Side-chain edits in a nanobody against a Bacteroidota helix-turn-helix transcriptional regulator

The target regulator: MLTKGGCPKSALSIKDALEVLEGRWKLLILFALSSGKKRFGQLAREVPGITDKTLSKELKNLEANKLITRRVLDTFPPTVEYAITEHGMSLEKVMEELHFWGLAHRSLIIGTPVNAE

The starting nanobody (VHH): EVQVVESGGGLVQPGGSLRLSCAASGFSLGTEGMVVGWYRQAPGNQHERVAIIVDENSIEYPDSVKGRFTISRDNAKNTGYLQMNSLKSEDTAVYYCAAANEADEDERYWGQGTQVTVSS

Structure prediction before any mutation:
């Protein structure tokens, strides 16, 4: 909370959240997984611009923070699936608020598009 | 010529050890996203996975072999390994190595298998 007088505990919890969600890919990956479990190749296609190396690194990070699970299916040869956890889904409101704040911020900074019609 | 070949099987007494090898050719086991697994099949049974390695920090074993089997790979030799300790008669099976690139569904490889027999 951004309260007058400042609360050091509030700043620390915000810092903890930012450290988990930092970077340009984590929330995009979580968004892709919010519609259902996916394989690596599907995620690579649904998060445009991410490299395989970066996707692999981000998936390990998200798993370590318990935002996703990785399941190795009992197939021959092996198949790996990724799924968002309940903890990861709890970020839905955070992502929604970031989206709306971002739209408002962009409108403020860049201005409303000029209506030429 | 793209293949994996298992070796190192044989006859061993209960309590003994064997190390199986999975030699890859025509592709790299160290490729980012390459998943390697060991499977076994006894006559009349379906495949049972006994070890899987996604990377050095993501290794899984079923309870039936946990603590006894260790999967690893040596990227410099392009070879995977299954160290099997404290072997039991129930471990008797044909053991297969399989590799799959999770980023490329066409990159899937498996070998002919190697026989492991645990008998006194």
């Amino acid at each position: 909370m951004l309260t007058k007088g400042g609360c050091p505990k509030s700043a620390l919890s915000i810092k903890d959240a930012l450290e988990v969600l930092e970077g340009r890919w984590k929330l995009l990956i979580l968004f892709a997984l919010s519609s259902g479990k996916k394989r690596f190749g599907q995620l690579a296609r649904e998060v445009p611009g991410i490299t395989d190396k970066t996707l692999s690194k981000e998936l390990k990070n998200l798993e370590a923070n318990k935002l996703i699970t990785r399941r190795v299916l009992d197939t021959f040869p092996p198949t790996v699936e990724y799924a968002i956890t309940e903890h990861g889904m709890s970020l839905e409101k955070v992502m929604e608020e970031l989206h709306f704040w971002g739209l408002a911020h962009r409108s403020l900074i860049i201005g409303t598009p000029v209506n030429a019609e | 010529e793209v293949q994996v070949v298992e070796s190192g099987g044989g006859l061993v007494q209960p309590g003994g050890s064997l190390r199986l090898s999975c030699a890859a050719s025509g592709f790299s086991l160290g490729t980012e996203g390459m998943v390697v697994g060991w499977y076994r099949q006894a006559p009349g049974n379906q495949h049972e996975r006994v070890a899987i390695i996604v990377d050095e920090n993501s290794i899984e074993y079923p309870d039936s072999v946990k603590g006894r089997f260790t999967i690893s790979r040596d990227n410099a030799k392009n070879t995977g390994y299954l160290q099997m300790n404290s072997l039991k008669s129930e471990d008797t099976a044909v053991y297969y190595c399989a590799a799959a690139n999770e980023a490329d569904e066409d990159e899937r490889y498996w070998g002919q298998g190697t026989q492991v027999t645990v008998s006194s």

The site centred on a target loop carrying F76, P77 and P78, flanked by the strand residues V72 and V80. Around this nonpolar patch lay the target's F40, S56 and Y82 and its positively charged R39, K60 and R70. The binder met this surface with its framework and all three CDR loops.

Structures and binding effects alike were computed, not measured, and may be mistaken. Residues are numbered sequentially along each chain, not by an antibody scheme. Each mutant was made from the incumbent, the best binder so far.

1. The S58E edit, written here as S58->E, seemed to do nothing for predicted binding. In CDR2, a hydrogen bond to target R70 became a salt bridge, but the new carboxylate also lay near target E63. Attraction and repulsion may have cancelled.

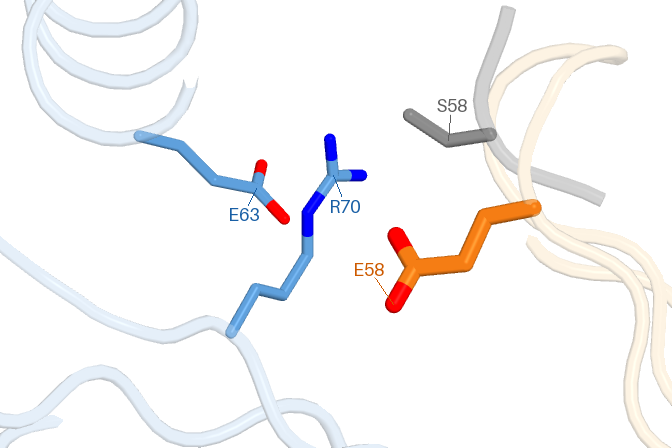
S58->E beside target E63 and R70, with the old side chain gray, the new one orange and target residues blue. Dashes in these pictures mark polar contacts in a single prediction; the discussion ignores those that don't recur across predictions.

2. Following S58->T, the binder was predicted to bind about as strongly as before. Threonine kept a hydroxyl and the hydrogen bond to target R70, and its added contact with that arginine brought no evident benefit.

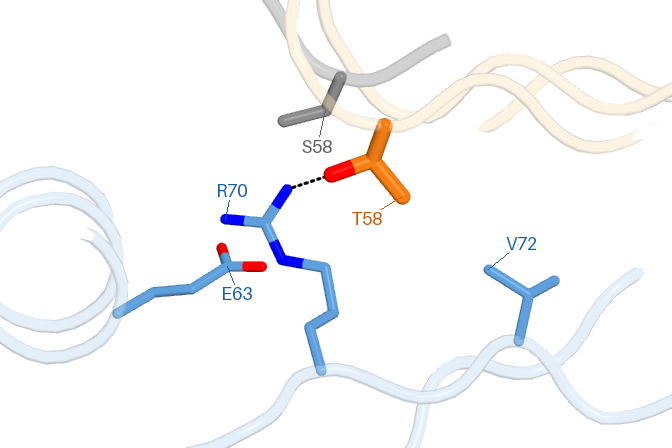
S58->T with target E63, R70 and V72.

3. In the model, E32->R in CDR1 left the binder about as sticky toward the target. Glutamate had hydrogen-bonded to target S56, whereas arginine rested against target K53. Tolerance of a charge reversal suggested that this position contributed little.

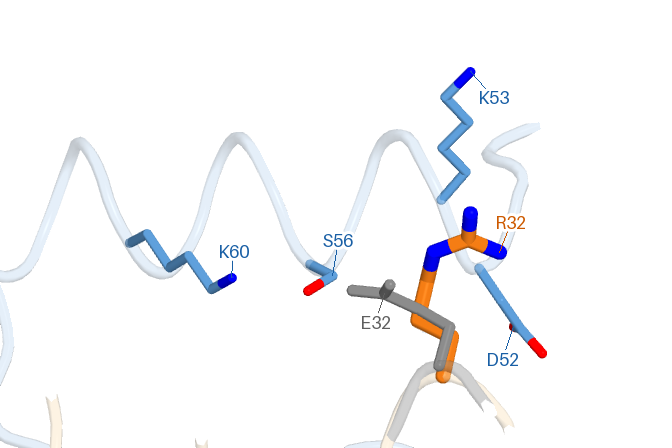
E32->R with target D52, K53, S56 and K60.

4. The E32->Q/E60->V pair seemed to make no real difference to computed binding. Glutamine preserved the hydrogen bond to target S56 and touched K53, while valine settled against target V72, which glutamate had only grazed. Binder R49 lost contacts with target V72 and L73, perhaps offsetting those gains.

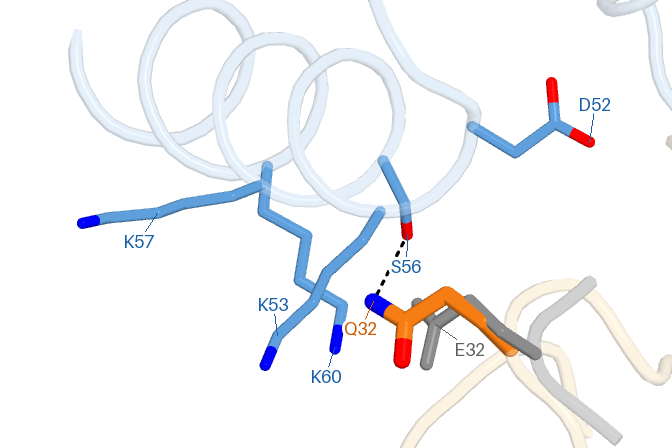
E32->Q with target K53, S56 and their neighbours.

5. Following E102->I/A103->L in CDR3, predicted binding was far weaker. Both original residues had touched target F40, and E102 had hydrogen-bonded to target Y82, which an isoleucine side chain cannot do. The mutant could not be placed reliably on the target, and neither edit could be blamed alone.

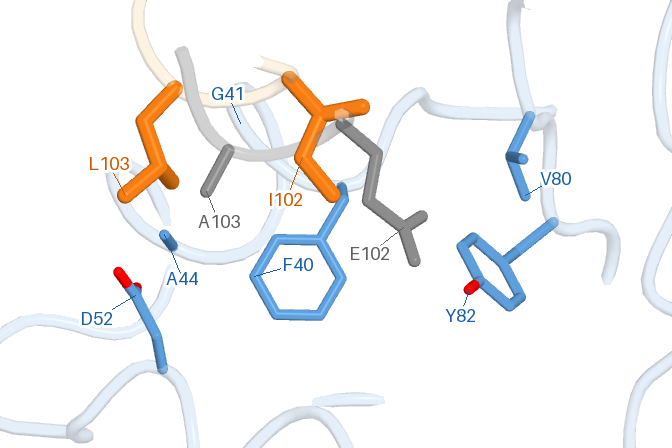
E102->I/A103->L with target F40, V80, Y82 and nearby residues.

6. The edits E60->Q/E105->P rendered the modelled binder less sticky. Binder E60 had only brushed target V72, but E105 had formed a salt bridge with target R39. Proline removed that charge and may have distorted CDR3, although the paired edits and an uncertain structure left the cause open.

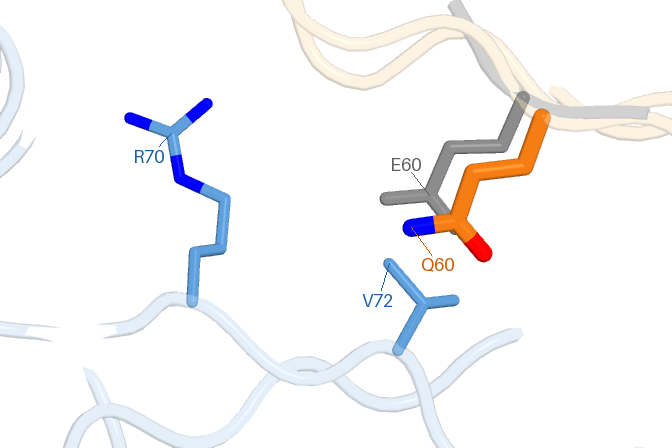
E60->Q with target R70 and V72.

7. The D55->T/S58->K pair in CDR2 seemed to help predicted binding, and this mutant replaced the start as incumbent. Threonine stayed against target K60 but gave up the salt bridge. Lysine traded serine's hydrogen bond to target R70 for a salt bridge with target E63, while lying along R70. That charge pairing was a plausible contributor, but neither edit was tested alone.

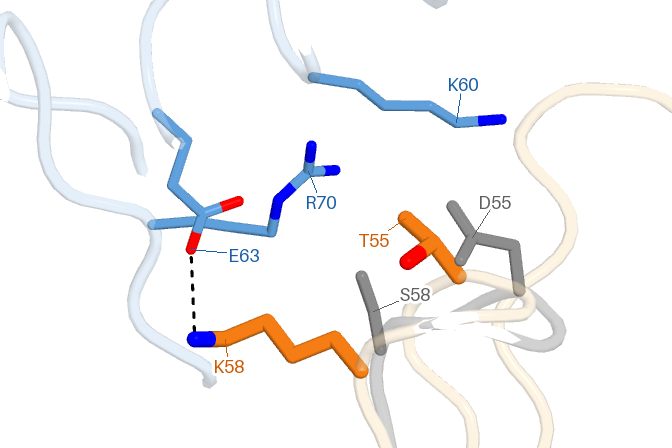
D55->T/S58->K with target K60, E63 and R70.

8. Following V35->A in CDR1, the binder was expected to bind far more weakly. Valine had nestled against target P78 and V80. No dependable structure emerged for the mutant, but alanine was probably too short to cover this nonpolar surface.

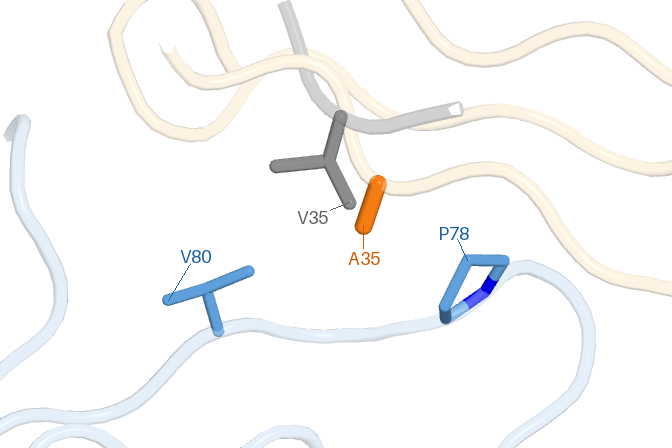
V35->A with target P78 and V80.

9. In the prediction, A103->Y made the binder stickier, and the edit joined the incumbent. Alanine had touched only target F40, while tyrosine reached S56 as well, suggesting that the ring filled available space. Nearby, binder E102 gained contact with target V80, and binder E32 let go of S56.

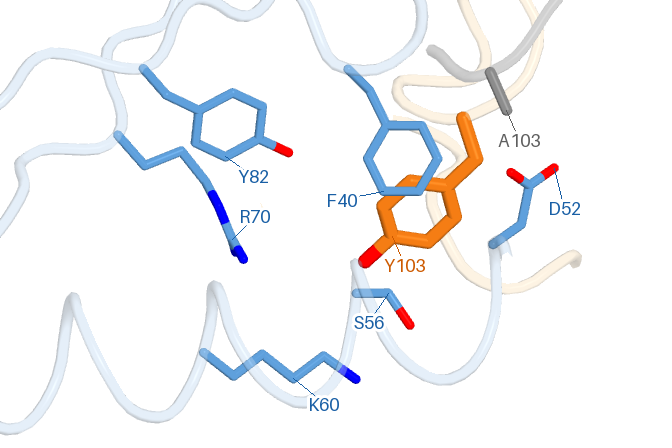
A103->Y with target F40, S56, Y82 and surrounding residues.

10. The K58->R edit seemed to leave modelled binding about level, so lysine stayed. Both side chains formed a salt bridge with target E63 and a hydrogen bond to the backbone of target R70. Arginine also brought its charge near that of R70, at no clear cost.

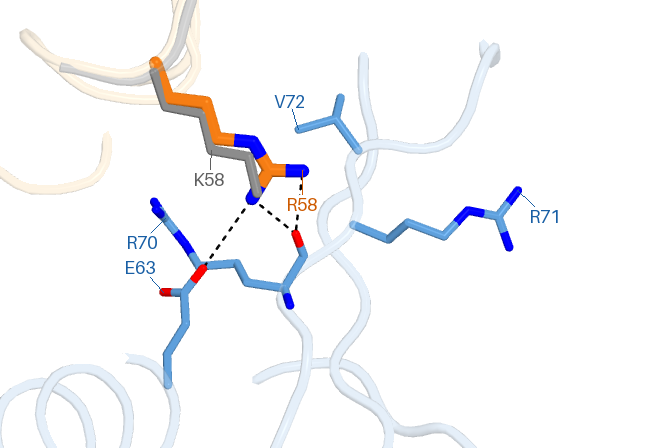
K58->R with target E63, R70, R71 and V72.

11. Following E102->D, computed binding was weaker. In the incumbent, E102 now formed a salt bridge with target R70 besides touching V80 and hydrogen-bonding to Y82. Aspartate, one methylene shorter, lost only the bridge, so reach apparently mattered even with the charge unchanged.

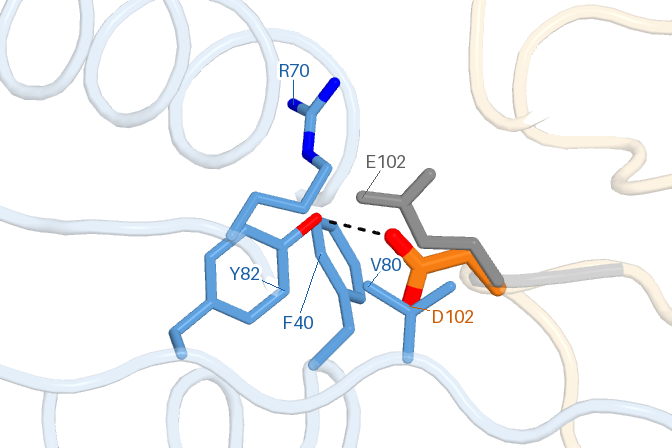
E102->D with target F40, R70, V80 and Y82.

12. The CDR3 edit A98->W was predicted to render the binder far less sticky. Alanine had sat against target F76 and P77, which the binder's framework also enclosed. The mutant's placement was uncertain, but tryptophan likely took up room that the target loop needed.

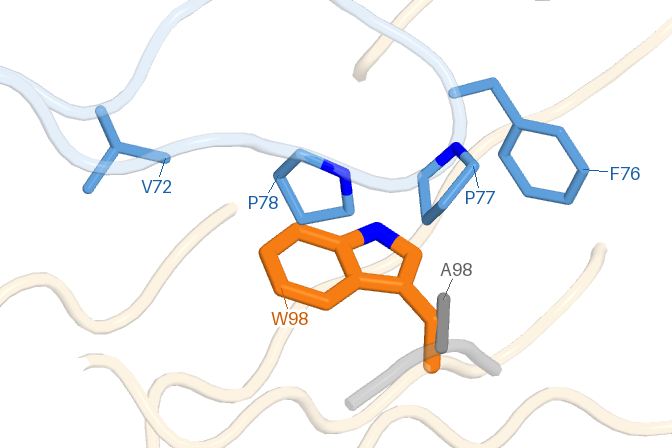
A98->W with target V72, F76, P77 and P78.

13. The E102->Y edit seemed to hurt predicted binding badly. It removed the carboxylate that had engaged target R70 and Y82, and no trustworthy complex resulted. A bulky neutral ring was presumably a poor substitute for a flexible acid.

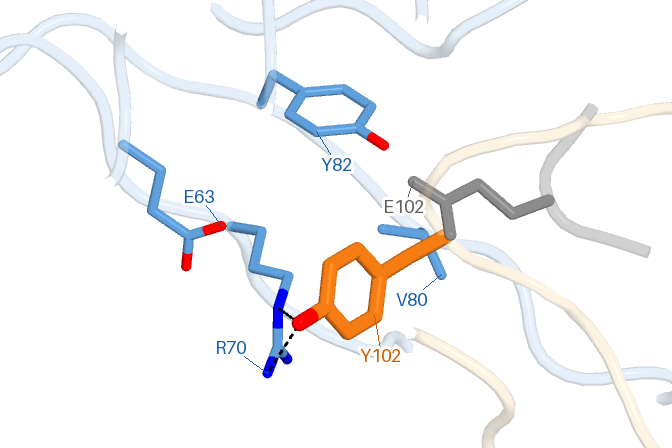
E102->Y with target E63, R70, V80 and Y82.

14. Following V35->L, the binder was predicted to bind more strongly and became the incumbent. Valine had by then touched only target P78, whereas leucine spanned V72 and V80, probably covering the nonpolar strands better. Binder R49 also gained a salt bridge with target D74. The improvement came even though binder K58 lost its links to target E63 and R70.

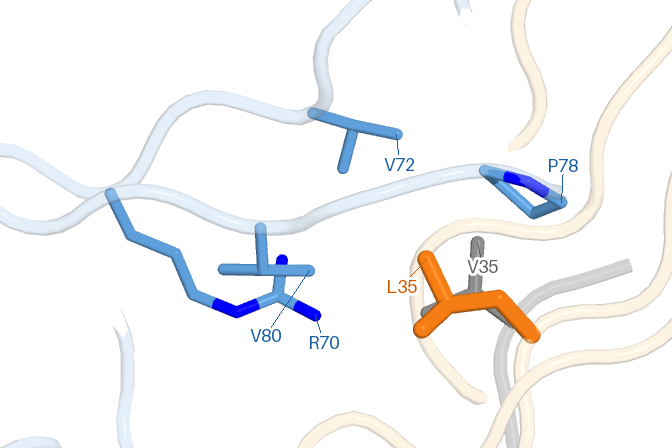
V35->L with target R70, V72, P78 and V80.

15. In the model, L35->D made the binder far less sticky. Leucine's contact with target V72 vanished, and aspartate merely skimmed P78 and V80. A charge beside nonpolar groups was probably costly, and a new salt bridge from binder E56 to target K60 did not compensate.

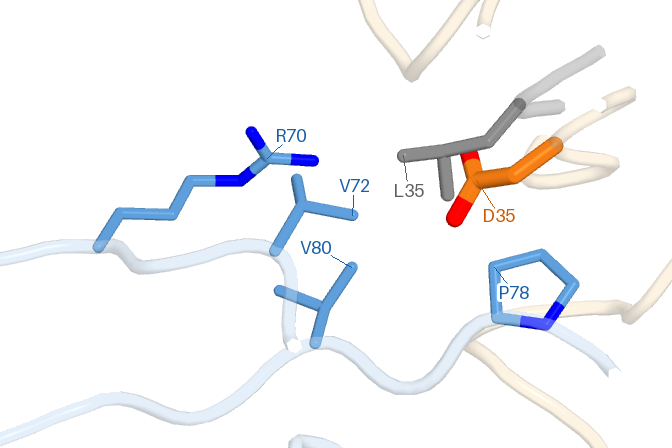
L35->D with target R70, V72, P78 and V80.

16. The T55->Q/Y103->F pair seemed to do nothing for computed binding and was not kept. Binder residue 55 hardly reached target R70 in either form. Phenylalanine preserved the contacts with target F40 and S56, suggesting that the ring mattered more than the hydroxyl.

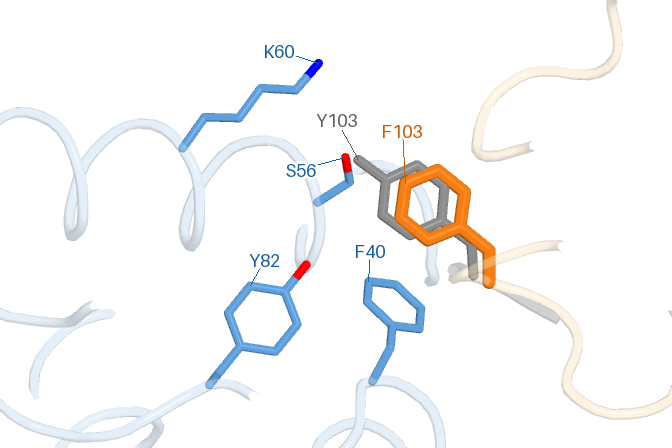
Y103->F with target F40, S56, K60 and Y82.

17. Following E56->P/R108->S, predicted binding was about as strong as before, and the incumbent stood. Binder position 56 in CDR2 made no consistent target contact either way. In CDR3, serine touched target P77 as arginine had, so that contact apparently needed neither length nor charge.

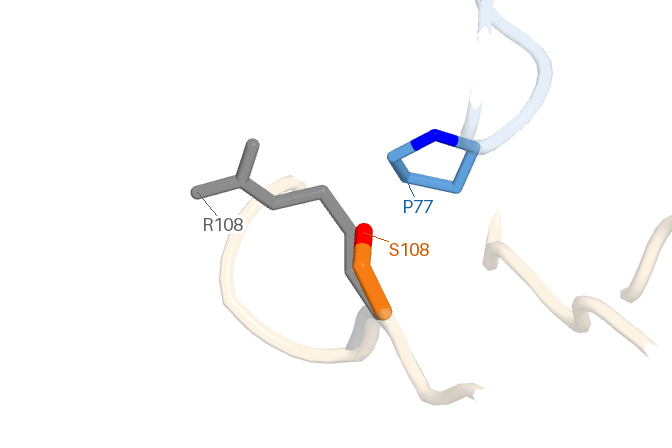
R108->S with target P77.

The best design overall carried V35->L/D55->T/S58->K/A103->Y: EVQVVESGGGLVQPGGSLRLSCAASGFSLGTEGMLVGWYRQAPGNQHERVAIIVTENKIEYPDSVKGRFTISRDNAKNTGYLQMNSLKSEDTAVYYCAAANEYDEDERYWGQGTQVTVSS

It ranked far above the start in predicted binding, and its interface was modelled with moderate confidence.

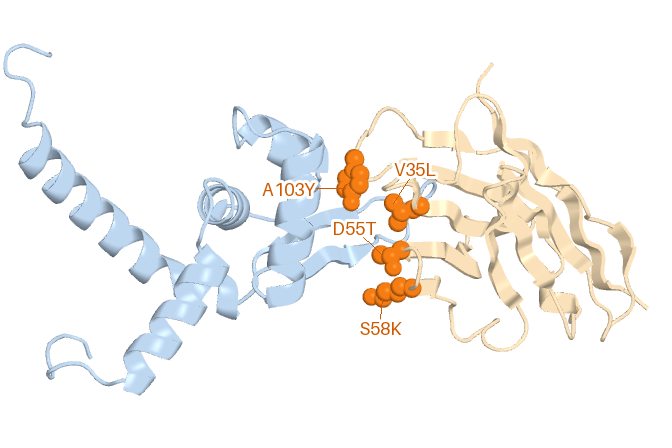
The final complex, with the target pale blue, the binder pale orange and side chains that differ from the start as orange spheres.

The predictions favored a binder that cradled the target's F76, P77 and P78. Framework residues Y39, H47, Y96 and W110 lined this cradle, though none was varied, and binder position 98 within it did far better as alanine than as tryptophan. Position 35 favored a nonpolar side chain long enough to span target V72 and V80, with leucine the best tried. Position 102 favored glutamate, which reached target R70 and Y82, and position 103 an aromatic ring against target F40 and S56.

At the rim, binder R49 and E105 paired with target D74 and R39, though their separate worth was untested. Binder T55 and K58 helped as a pair but made no firm contacts in the final model, and positions 32, 56 and 108 tolerated the edits tried. The predictions argued against shrinking binder residue 35 or making it acidic, crowding position 98, and shortening or neutralizing the acid at 102.